Designing a minibinder against archease

The binder covers a helical surface of archease from Thermodesulfobacteriota, where a patch of leucine, isoleucine and phenylalanine side chains is bordered by acidic residues and arginines. All structures and outcomes here come from computation, and no affinity has been measured.

Target sequence: MNRELYRYNFDSKVPIRDIEESLLLAVLAAESLHGRSLVRLDASFCLDSHKRSCVVDAATEVGRAIARIFTGFLTREFGEEAFQVERVGDGPVIGPELKATGAA

Starting binder, 71 residues: SSERAERIARLLVYLAEILVENGMAEVAPPVATYILSKIRDRLGFDDPEDEEDFMERLREAAEEALRRARQ

Co-folded model of the target and the binder:
Amino acid sequence: MNRELYRYNFDSKVPIRDIEESLLLAVLAAESLHGRSLVRLDASFCLDSHKRSCVVDAATEVGRAIARIFTGFLTREFGEEAFQVERVGDGPVIGPELKATGAA
Amino acid sequence: SSERAERIARLLVYLAEILVENGMAEVAPPVATYILSKIRDRLGFDDPEDEEDFMERLREAAEEALRRARQ
Repeated sequence: MNRELYRYNFDSKVPIRDIEESLLLAVLAAESLHGRSLVRLDASFCLDSHKRSCVVDAATEVGRAIARIFTGFLTREFGEEAFQVERVGDGPVIGPELKATGAA
Repeated sequence: SSERAERIARLLVYLAEILVENGMAEVAPPVATYILSKIRDRLGFDDPEDEEDFMERLREAAEEALRRARQ
């Protein structure tokens, strides 16, 4: 299994509420594409509004779909200069901040 | 609010574009329909008038997304 995390850092001018809504729609899209059960099992993400960062687990097909759609939303709505994203595949596999997120 | 509805409607159009770019144009309509069926409860609205305006704008955006997916 690939260990692949996408870490997003957002410019201060991007409203946190807009980030939350973009992520929600990406998750809903993934639910339609893959089914709610698989999203609940495999989706793992964490938005930290204080740090203005988001981590998405892209090691699963569901996670890759969420990351692809979410990044597409961010780029189209705010532009590439409004955020940074990096692939974090070689570090610790799961940090303490990557909580059980099956509620999504 | 009208601003929130406009933002979400833009995201639905962007979603259709993303799906088309990934060779998934045929699933854009059911994906949009699914989101419309879930978004009302997921966003939470205190004012029924705001909810209806929001949903009306989203339905229009979903129709546009469907039109784009068929091109």

The binder's first helix runs from target D18 and E21, across L25 and F73, to R76 and E77. Its second helix lies along target L24, L28 and E31 to L33. Each trial mutates the incumbent, the best design so far, and is compared with it.

Trial 1 makes I8F/K38Q, and the modelled interface improves. On the first helix, F8 meets target E21 and L25 as isoleucine did, but with a larger side chain. On the second, K38 sat near the like charge of target R36, whereas neutral Q38 hydrogen bonds to it. Fuller packing or relief of repulsion could account for the gain, and both mutations enter the incumbent.

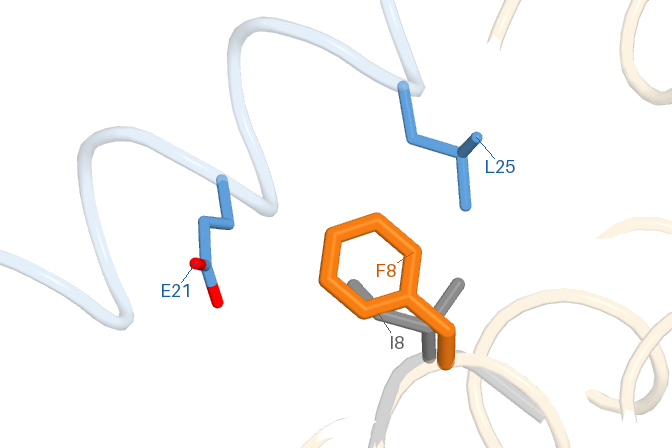
I8F beside target E21 and L25, with the old side chain gray, the new one orange and target residues blue. Throughout, dashed lines are the polar contacts of just the one model drawn; the discussion ignores those that don't recur across predictions.

In trial 2, L11A/L15I is expected to hurt. Binder L11 spanned target L25, F73 and E77, but alanine reaches only F73. Binder I15 keeps target I69 and exchanges A29 and F73 for L25. Thinner coverage of the hydrophobic patch is a likely cause, though either mutation may be responsible.

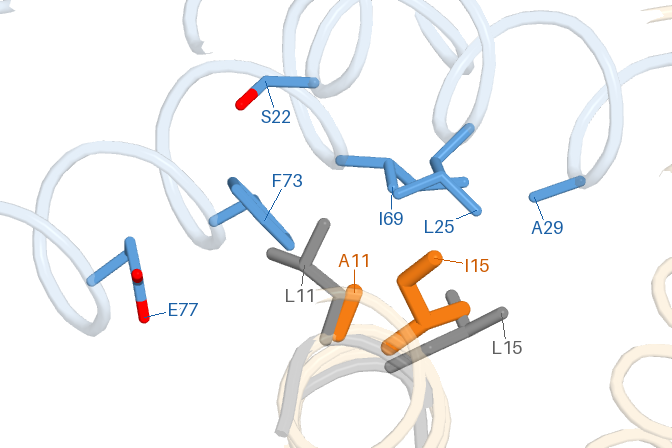
L11A and L15I among target L25, A29, I69, F73 and E77.

With R7S/I35V in trial 3, the modelled interaction gets weaker. Binder R7 formed salt bridges with target D18, E21 and E77 and hydrogen bonds to S22 and the D18 backbone. Short, uncharged serine manages only a hydrogen bond to target E21. On the second helix, V35 keeps target L28 and trades L25 for A29. The lost charge pairing looks more costly, but is not tested alone.

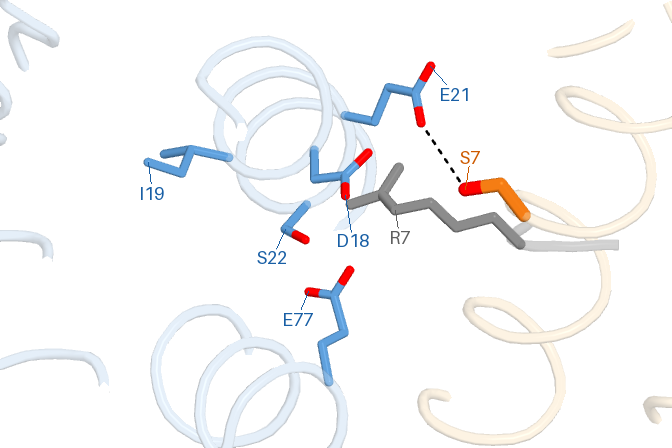
R7S near target D18, E21, S22 and E77.

Trial 4, I18N, leaves the modelled interface about as good as before. Binder I18 rested against target G72, F73 and R76, while asparagine finds no lasting partner. This end of the first helix appears tolerant, perhaps because neighbors adjust: binder Y14 now reaches target G72. The incumbent keeps isoleucine.

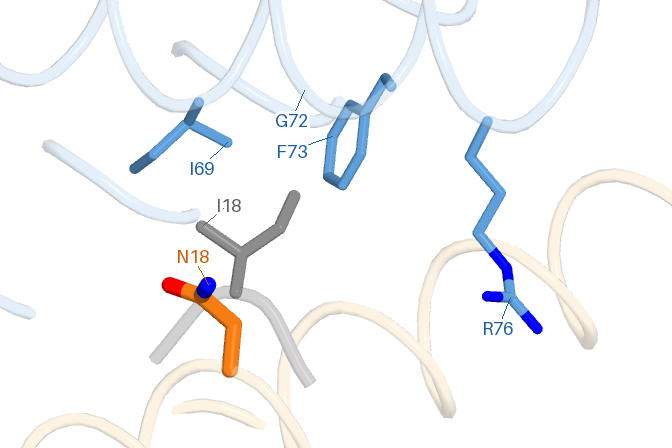
I18N with target I69, G72, F73 and R76.

The R7K/L12Y design of trial 5 is predicted to bind more weakly. Binder K7 preserves the salt bridges but loses the hydrogen bond to target S22 and the packing against D18. Binder Y12 presses on target L25, which leucine only grazed. Arginine's broad guanidinium group may offer more than charge, or tyrosine may be an awkward fit.

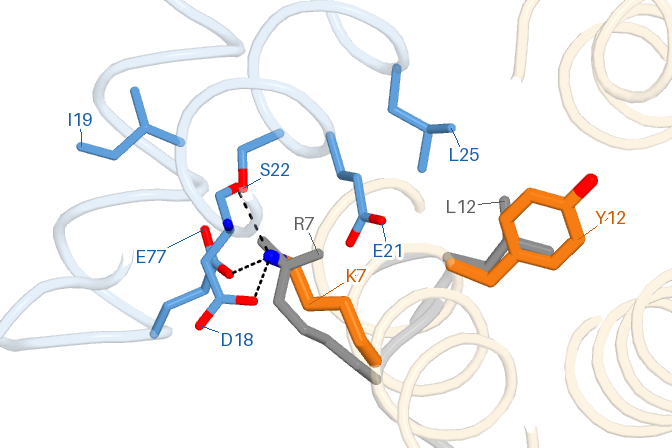
R7K and L12Y with target D18, E21, S22, L25 and E77.

Trial 6 introduces R42K/L43Y, and the modelled interface deteriorates. Binder R42 lay across target L24 and L28 and formed a salt bridge with E31. Lysine gives these up for a hydrogen bond to the backbone of target A103. In the adjoining loop, L43 sat against target L24, but tyrosine only brushes L24 and E21. Both mutations loosen contact here, so both may contribute.

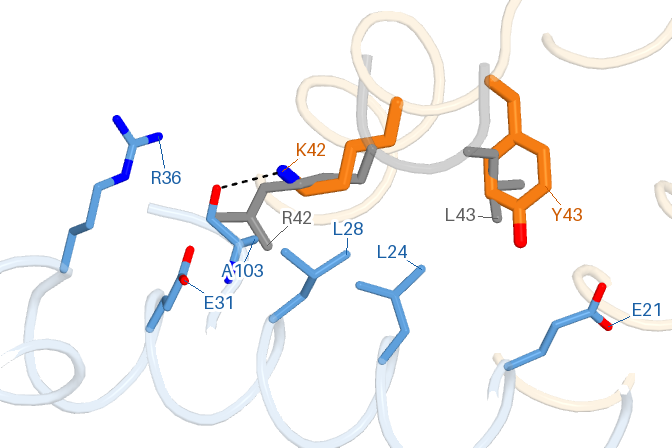
R42K and L43Y with target E21, L24, L28, E31 and A103.

R7E/L11M, in trial 7, weakens the modelled interaction. Binder M11 retains leucine's partners and adds target S22. Binder E7, however, replaces salt bridges with a negative charge next to target D18 and E21. Repulsion is the more plausible explanation, although methionine's own effect is unknown.

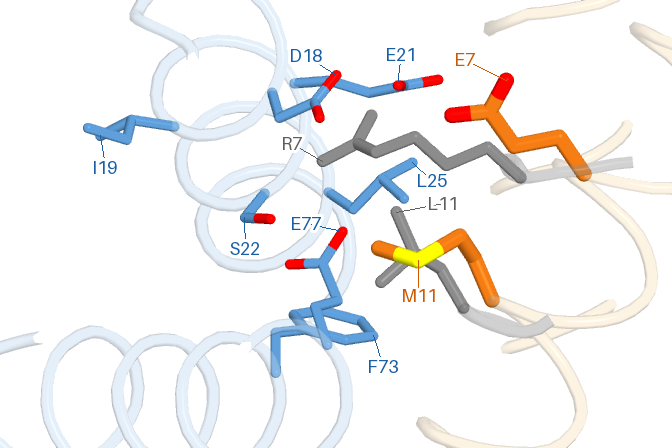
R7E and L11M with target D18, E21, S22, L25, F73 and E77.

Trial 8 makes R4F alone, and the design is predicted to bind far more weakly. Near the start of the first helix, a salt bridge to target E21 becomes a nonpolar contact with the same residue. An aromatic ring is probably a poor partner for this acidic edge, but that local change does not fully explain so large a loss.

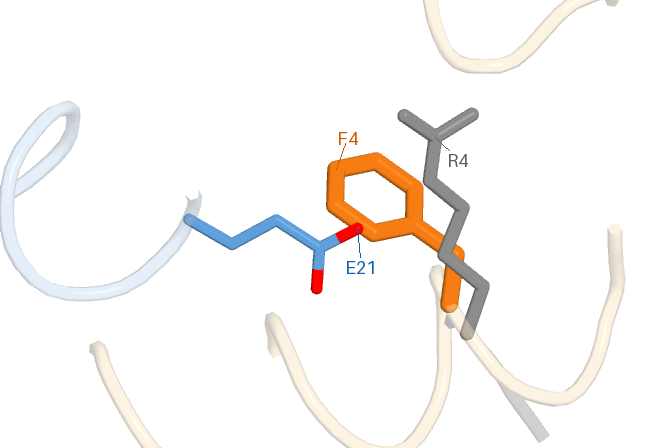
R4F beside target E21.

The mutation in trial 9, I39T, is expected to hurt. On the second helix, I39 only skimmed target L24, L25 and L28, and threonine has no persistent contact. Even a lightly touching hydrophobic residue may help shield these leucines or support the binder's helix, jobs less suited to a smaller, polar side chain.

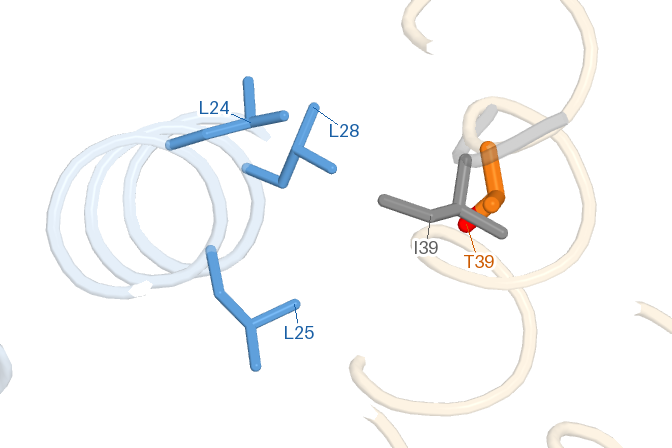
I39T with target L24, L25 and L28.

For L11F/L43I in trial 10, predicted binding is essentially unchanged. Binder F11 keeps target L25 and E77 and swaps F73 for S22, while I43 retains only a faint contact with target L24. Elsewhere, binder R7 loses its salt bridge to target E77 and binder R10 gains one. The changes may offset each other, and neither mutation is kept.

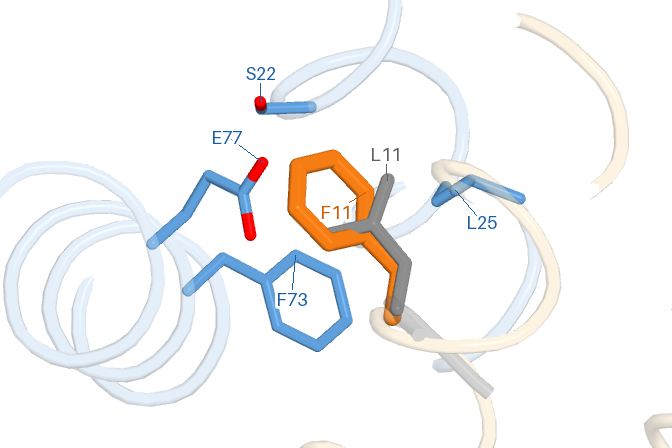
L11F with target S22, L25, F73 and E77.

Trial 11 makes Y34R, and the modelled interaction gets weaker. On the second helix, tyrosine covered target L28, E31 and S32 and hydrogen bonded to E31. Arginine touches only S32 and forms no salt bridge with E31, and binder Q38 loses its hydrogen bond to target R36. A flexible, charged chain seems a poor replacement for the broad ring.

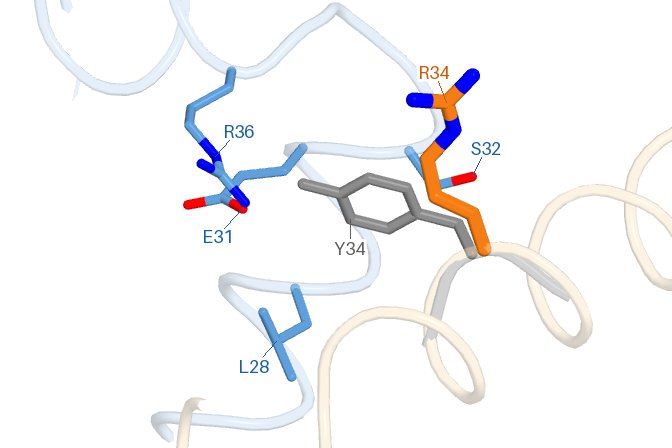
Y34R with target L28, E31, S32 and R36.

With L15Q/Y34M in trial 12, the modelled interface deteriorates. Polar Q15 stays against target F73 but leaves A29 and I69. Binder M34 still touches target E31 and S32, but loses L28 and the hydrogen bond. Each mutation withdraws from the hydrophobic patch, and their costs cannot be separated.

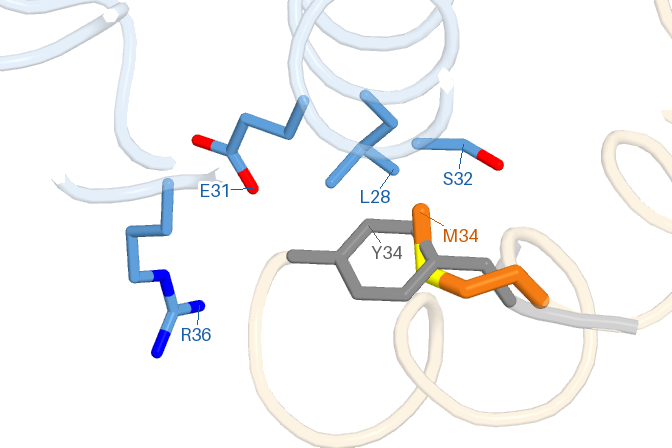
Y34M with target L28, E31, S32 and R36.

In trial 13, R42D is predicted to weaken binding. Aspartate keeps none of arginine's contacts with target L24, L28 and E31, and binder L43 also leaves L24. It is probably too short to cover the leucines, and its charge cannot pair with E31. Removing a positive charge from near target R36 evidently does not compensate.

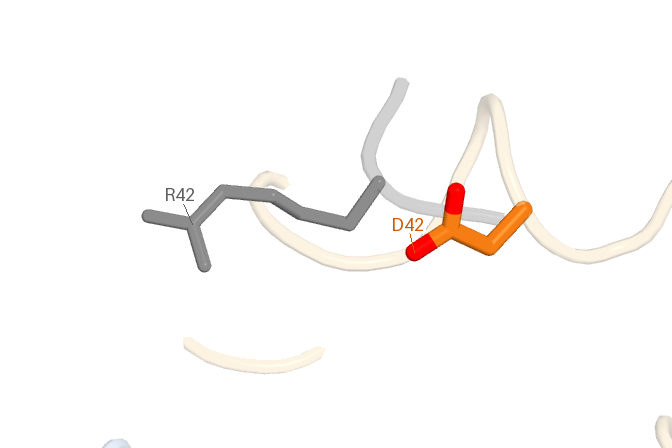
R42D, with the old binder laid onto the new pose and no target residue close enough to be drawn.

Trial 14, F8K, is expected to hurt. Lysine still lies against target E21 and L25 and even adds a salt bridge to E21. The outcome suggests that hydrophobic bulk beside L25 is worth more at binder position 8 than an extra charge pair.

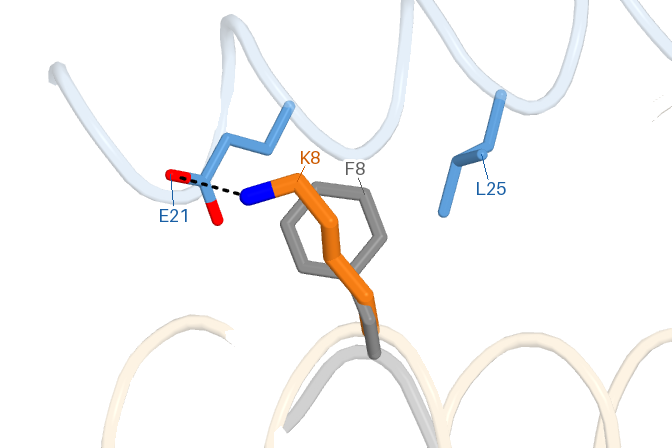
F8K beside target E21 and L25.

Trial 15 makes L11K, and the design is predicted to bind more tightly. Lysine keeps leucine's contacts with target L25 and F73, exchanges E77 for S22, and forms a salt bridge with D18. Its hydrocarbon stem apparently covers the patch while its charged tip reaches the acidic rim. Nearby, binder F8 gains target L24, binder R7 shifts from target D18 toward R17, and binder R4 loses its salt bridge to target E21, so that bridge is dispensable in this setting. K11 joins the incumbent.

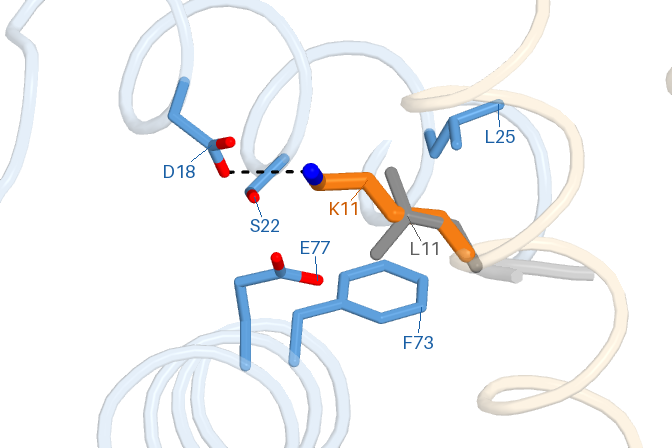
L11K with target D18, S22, L25, F73 and E77.

Y34F in trial 16 makes little difference to the modelled interface. Phenylalanine still covers target L28, E31 and S32, but loses the hydrogen bond to E31 and a contact with R36, to which binder Q38 now hydrogen bonds again. Alongside Y34R, this suggests that the ring matters more than the hydroxyl. The incumbent retains tyrosine.

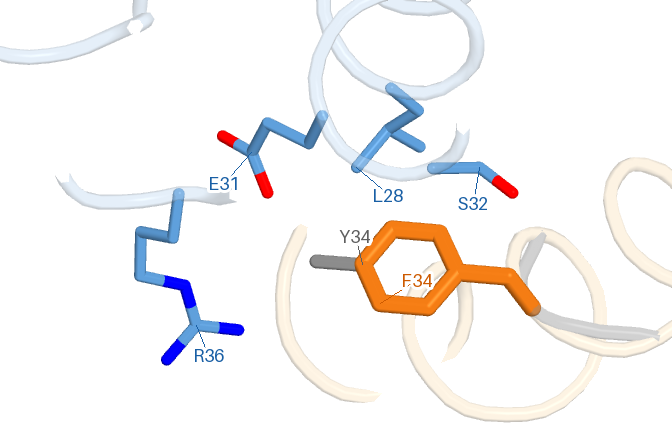
Y34F with target L28, E31, S32 and R36, with the old binder laid onto the new pose.

Trial 17 combines R4K/E21P, and the modelled interaction gets weaker. Binder position 4 hardly reaches target E21 with either side chain. At the far end of the first helix, the binder's own E21 formed a salt bridge with target R76, which proline cannot make. Proline also tends to disrupt helices, making it the likelier cause, though the pair leaves this unproven.

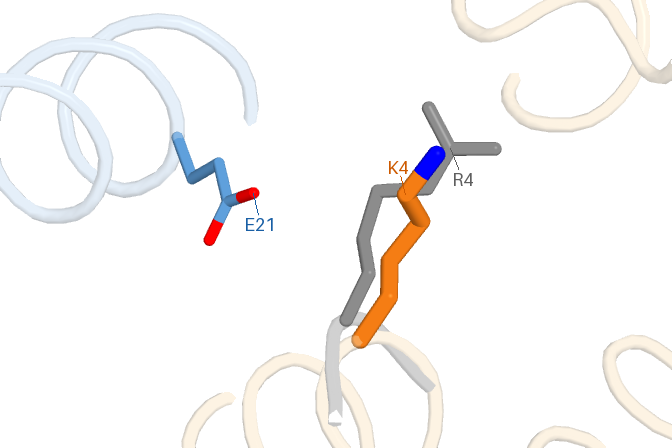
R4K beside target E21.

The best design overall comes from trial 15 and carries I8F/L11K/K38Q. Its modelled interface is far better than that of the starting design and is predicted with confidence.

Final binder: SSERAERFARKLVYLAEILVENGMAEVAPPVATYILSQIRDRLGFDDPEDEEDFMERLREAAEEALRRARQ

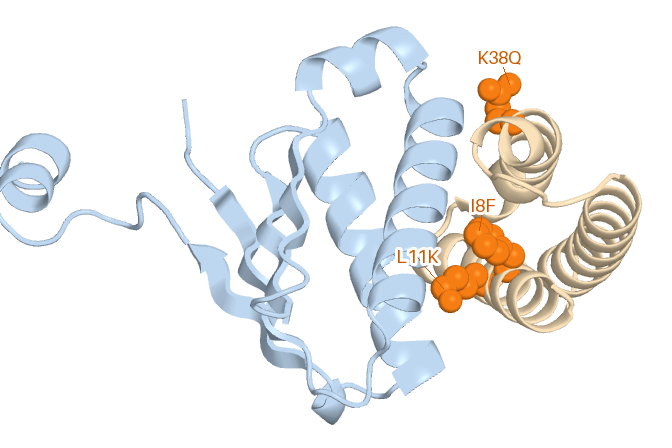
The final complex, with the target pale blue, the binder pale orange and side chains that differ from the start shown as orange spheres.

Against this target, the predictions favor hydrophobic coverage of the central patch with complementary charges around it. On the binder's first helix, that means a large nonpolar residue such as F8 over target L24 and L25, and K11 reaching past target L25 and F73 to D18. Paired mutations also support keeping binder L15 against target A29, I69 and F73, R7 by the acidic rim, and an acid at position 21 facing target R76. On the second helix, the predictions favor an aromatic ring at 34 over target L28, hydrophobic I39, and R42 spanning target L24 and L28 to E31. Neutral Q38 suits the neighborhood of target R36, though its benefit is never isolated.

Binder position 18 and the hydroxyl of Y34 appear more forgiving. The predictions argue most strongly against phenylalanine at binder position 4, and also against lysine at 8, arginine at 34, threonine at 39 and aspartate at 42. An acid at 7 and proline at 21 look unfavorable too, on the weaker evidence of paired mutations.